Biochemist: What is the target, and where is the site?

Structural biologist: It is a bacterial DUF2442 domain-containing protein, possibly just one domain of it. The modelled site spans strands, a helical stretch and neighboring loops.

Biochemist: The target sequence is: MNPCVKTVQVTDDYSLILQFTDGSRGVYDCKPLLDFGVFKELRDKPYFKRAAVEHGTVVWPHEQDICPDTLYLDSVKLENAT

The starting antibody Fv is: VH: QVQLQESGPGLVKPSETLSLTCTVSGFTGSNLEVHWVRQAPGKGLEWLGVIDTDEDKEYNTPFTSRLTISVDTSKNQFSLKLSSVTAADTAVYYCARMKLTYFLHWGQGTLVTVSS VL: EIVLTQSPDFQSVTPKEKVTITCRASQSISKYLHWYQQKPDQSPKLLIKHASRLESGIPSRFSGSGSGTDFTLTINSLEAEDAATYYCQQGDKMPFTFGQGTKLEIK

How should I read the trials?

Structural biologist: Structures and binding changes alike are computed, not measured. Antibody residues carry HC or LC for heavy or light chain and are numbered sequentially along each; unprefixed residues are the target's. Each trial is compared with the parent, the best design so far.

Biochemist: What does LC H50->L do?

Structural biologist: It is predicted to bind worse. This CDR-L2 swap replaces a polar ring with a hydrophobic branch, but neither version docks reliably, so contacts cannot explain the loss.

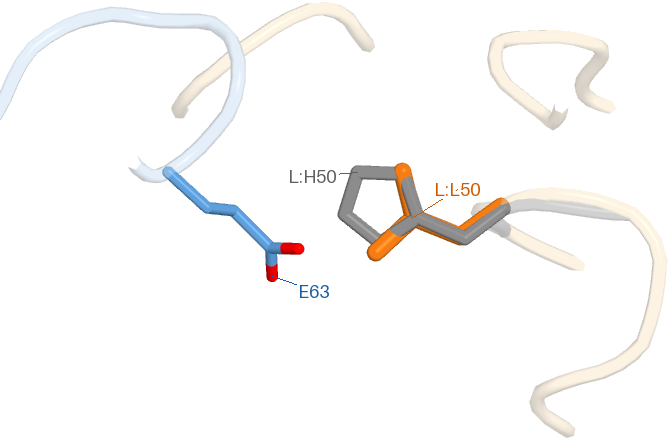
LC H50->L near target E63, with the old binder laid onto the new pose; close-ups show old side chains gray, new ones orange and target residues blue. Dashes in these pictures mark polar contacts in a single prediction; a bond that most other predictions lack is treated as absent in the text.

Biochemist: And HC G29->D, in CDR-H1?

Structural biologist: Predicted binding is essentially unchanged. The antibody's placement is uncertain with either glycine or aspartate, and the starting design remains the parent.

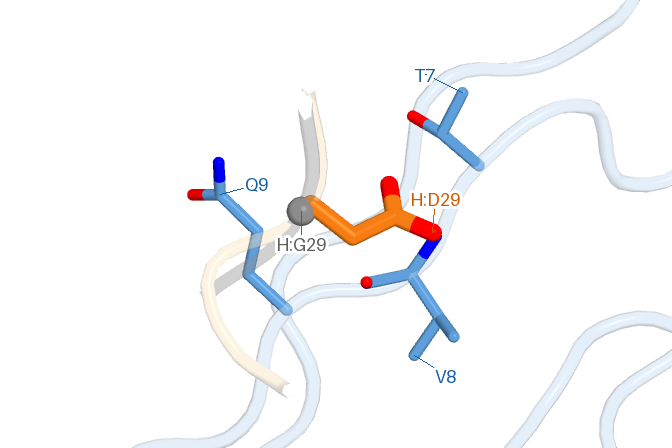
HC G29->D with target T7, V8 and Q9.

Biochemist: What about LC F96->E, in CDR-L3?

Structural biologist: It is expected to help, and is carried forward. The complex now has a credible arrangement, although the glutamate holds no consistent contact. An acid may suit the surroundings of positively charged R50 better than phenylalanine does.

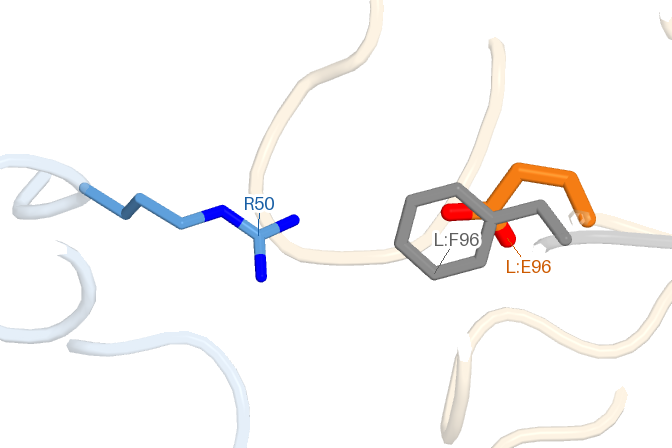
LC F96->E with target R50.

Biochemist: How does HC T101->V fare?

Structural biologist: It is computed to be about neutral, so the parent stays. These similarly shaped residues both rest against P61 from CDR-H3. Elsewhere, LC E96 gains a salt bridge to R50 and LC D92 meets H62, while HC L100 loses its backbone hydrogen bond to R50.

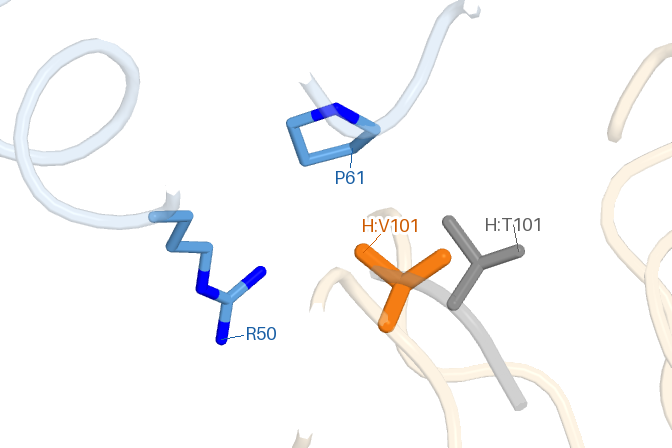
HC T101->V with target R50 and P61.

Biochemist: And LC H50->D?

Structural biologist: Predicted binding hardly moves, and histidine stays. Its hydrogen bond to E63 disappears and aspartate finds no lasting partner, suggesting that this bond contributes little.

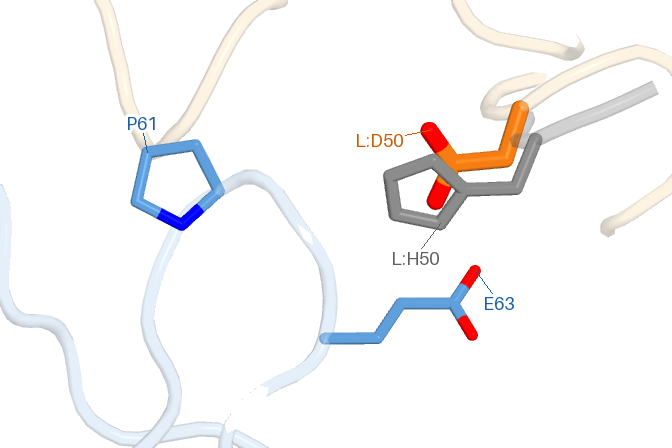
LC H50->D with target P61 and E63.

Biochemist: What happens with HC G29->D + HC T101->D?

Structural biologist: The pair is predicted to bind better and joins the parent. Where glycine only grazed V8, HC D29 makes a backbone-to-backbone hydrogen bond with it and leans on V53. HC D101 keeps the P61 contact, while R50 trades its bond to the HC L100 backbone for a salt bridge with LC E96. This trial cannot divide the credit between the swaps.

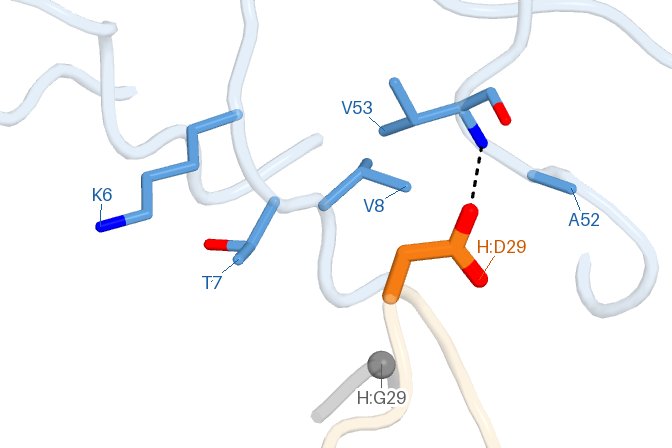
HC G29->D with target K6, T7, V8, A52 and V53.

Biochemist: And HC D56->W + HC K99->H?

Structural biologist: Predicted binding is greatly improved, and both are kept. In CDR-H2, HC 56 gives up a salt bridge with K49 to lay tryptophan against P46. In CDR-H3, HC 99 loses its packing against A52 and its hydrogen bond to the V53 backbone, with histidine just brushing A52 and E54. HC M98 also settles against R50. Aromatic rings pair well with proline, which may outweigh the lost polar contacts, but neither swap is tested alone.

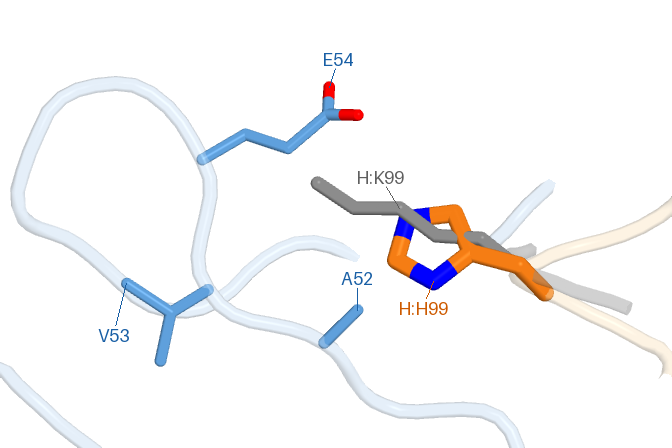
HC K99->H with target A52, V53 and E54.

Biochemist: What does LC M94->Y do?

Structural biologist: It is computed to be favorable and is retained. Methionine in this CDR-L3 position scarcely reaches R50, whereas tyrosine hydrogen-bonds to it, a plausible source of the gain. HC F27 also meets T7 and HC D29 recovers contacts with V8 and V53, though LC G91 loses a backbone bond to H62.

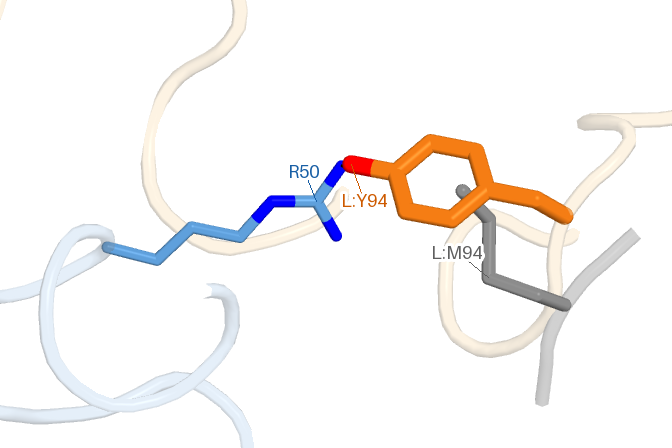
LC M94->Y with target R50.

Biochemist: How about HC D101->S?

Structural biologist: Little change in binding is expected, so aspartate stays. The smaller serine gives up firm contact with P61, only skimming it and R50. Shifts elsewhere, including a new hydrogen bond from LC Y32 to E63, may compensate.

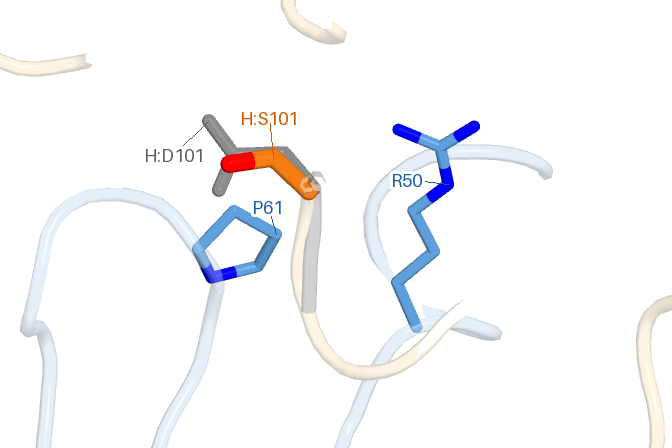
HC D101->S with target R50 and P61.

Biochemist: And LC Y32->R, in CDR-L1?

Structural biologist: It is predicted to bind far worse. Arginine lies against H62 as tyrosine does, even adding a hydrogen bond. However, HC F27 and HC D29 lose contacts with T7, V8 and V53, and HC D54 approaches the likewise negative D12. The cost may lie in that wider rearrangement.

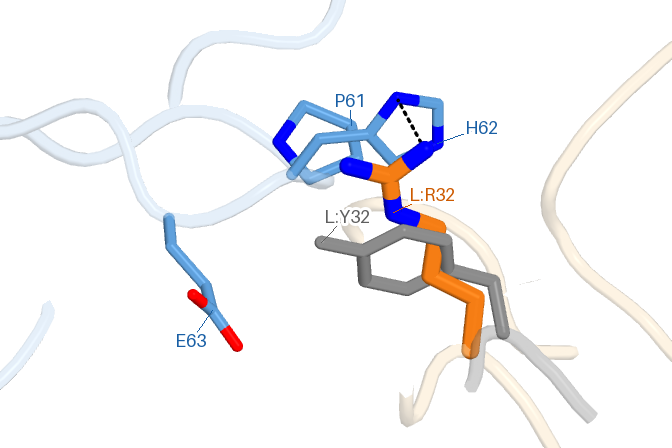
LC Y32->R with target P61, H62 and E63.

Biochemist: What about HC E33->D, in CDR-H1?

Structural biologist: Predicted binding is about the same, and the parent stands. The shorter acid loses glutamate's packing and salt bridge with R50, and HC M98 also leaves R50. New contacts from HC N31 to Q9 and the V10 backbone may offset this.

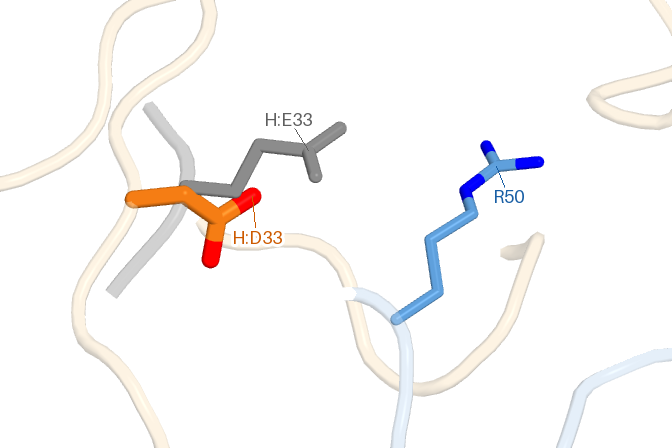
HC E33->D with target R50.

Biochemist: How does HC D54->N + LC R53->W fare?

Structural biologist: Together they are expected to hurt. Each removes a charge and its salt bridge: HC D54 with K49, and LC R53 with E54. Asparagine makes only glancing contacts, tryptophan finds no stable partner, and HC Y102 loses its hydrogen bond to E54. Charge pairing probably matters, though neither swap can be singled out.

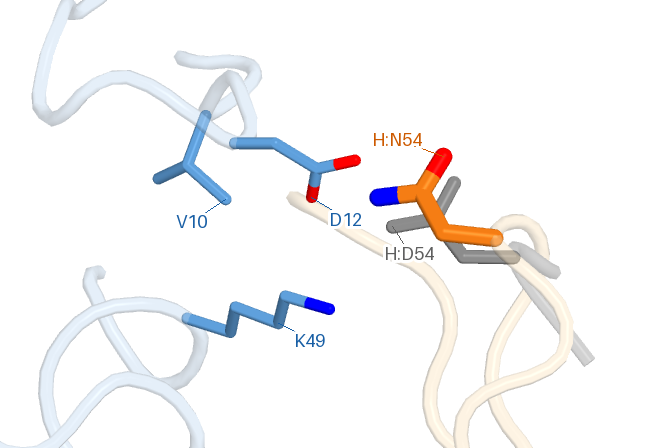
HC D54->N with target V10, D12 and K49.

Biochemist: And HC D101->T?

Structural biologist: Predicted binding is sharply reduced. Aspartate sits against P61, but restoring threonine leaves no reliable docking. Since serine is tolerated, lost charge alone is an unlikely cause; threonine's branched shape may fit this parent's loop poorly.

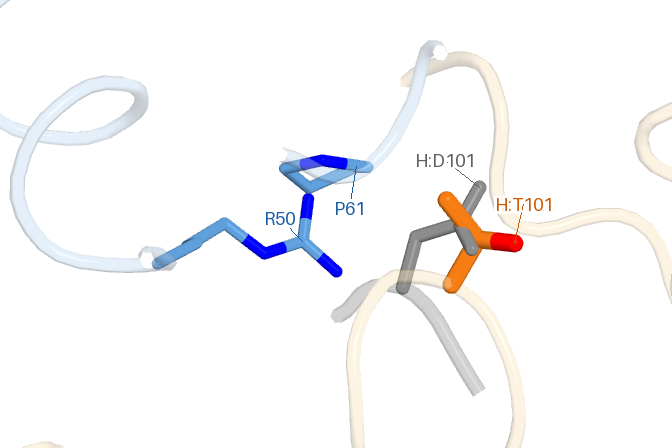
HC D101->T with target R50 and P61.

Biochemist: What does LC Y32->T do?

Structural biologist: It is computed to be unfavorable. Threonine still touches H62, but the salt bridge from LC K31 to E63 goes, as do HC N31's bond to the K49 backbone and HC E33's packing against R50. With arginine also faring poorly, the aromatic ring may help position the wider interface.

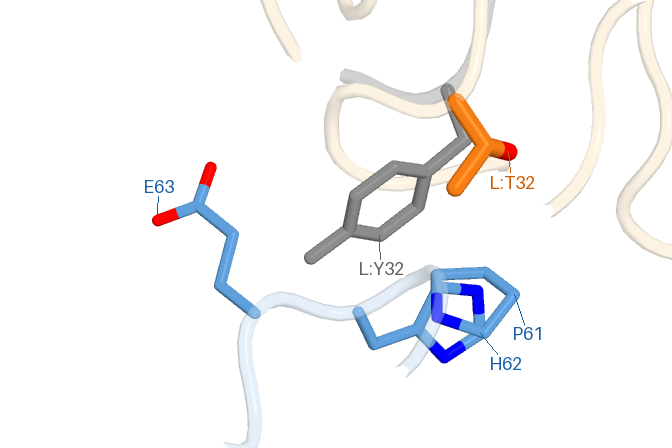
LC Y32->T with target P61, H62 and E63.

Biochemist: And HC M98->Y + HC D101->Y?

Structural biologist: That design is predicted to bind much worse. The parent's residues nestle against R50 and P61, respectively, while the double tyrosine version cannot be placed with confidence. Crowding in CDR-H3 is plausible, from either swap or both.

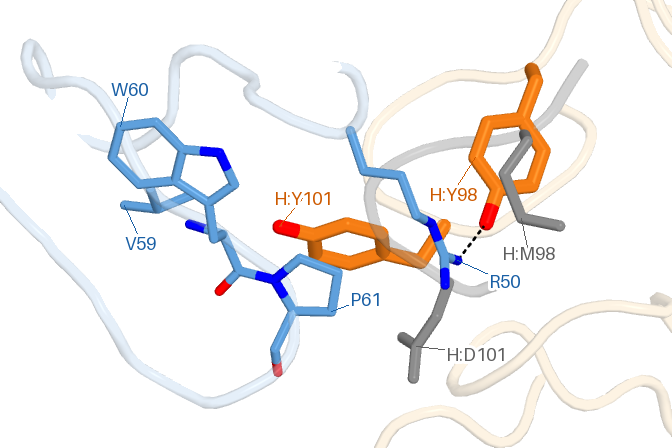
HC M98->Y + HC D101->Y with target R50, V59, W60 and P61.

Biochemist: Which design comes out best overall?

Structural biologist: The one carrying HC G29->D + HC D56->W + HC K99->H + HC T101->D + LC M94->Y + LC F96->E. It is predicted to bind far better than the start, with a confidently modelled interface.

Its sequence is: VH: QVQLQESGPGLVKPSETLSLTCTVSGFTDSNLEVHWVRQAPGKGLEWLGVIDTDEWKEYNTPFTSRLTISVDTSKNQFSLKLSSVTAADTAVYYCARMHLDYFLHWGQGTLVTVSS VL: EIVLTQSPDFQSVTPKEKVTITCRASQSISKYLHWYQQKPDQSPKLLIKHASRLESGIPSRFSGSGSGTDFTLTINSLEAEDAATYYCQQGDKYPETFGQGTKLEIK

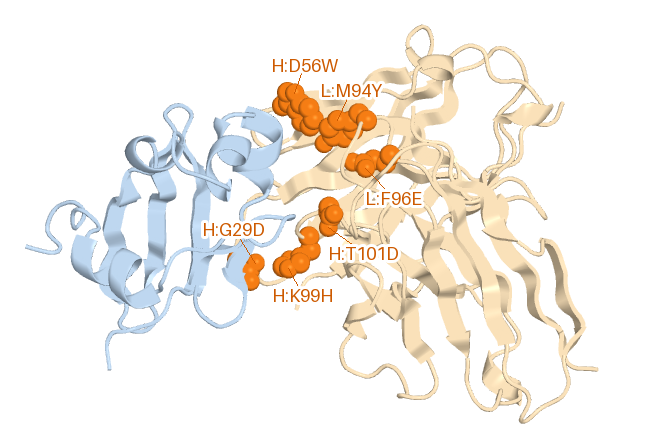
The whole final complex, with the target pale blue, the binder pale orange and side chains that differ from the start as orange spheres.

Biochemist: So what does this target want from a binder?

Structural biologist: The predictions favor acids facing its basic helix: HC D52 and HC D54 at K49, and LC E96 and the more forgiving HC E33 at R50, joined by a hydrogen bond from LC Y94. The target's acids take basic or polar partners, with LC R53, HC H99 and HC Y102 at E54, and LC K31 at E63.

For packing, they favor aromatics at HC W56 against P46 and LC Y32 against H62. Hydrophobic HC L100 covers A52, W60 and P61, while HC F27 and HC D29 hold the strand from K6 to V8, though several of these positions are never varied. Beside P61, HC 101 does best with small, polar aspartate or serine in this design.

The predictions argue against threonine there, paired tyrosines at HC 98 and HC 101, arginine or threonine at LC 32, and removing the charges of HC D54 and LC R53 together.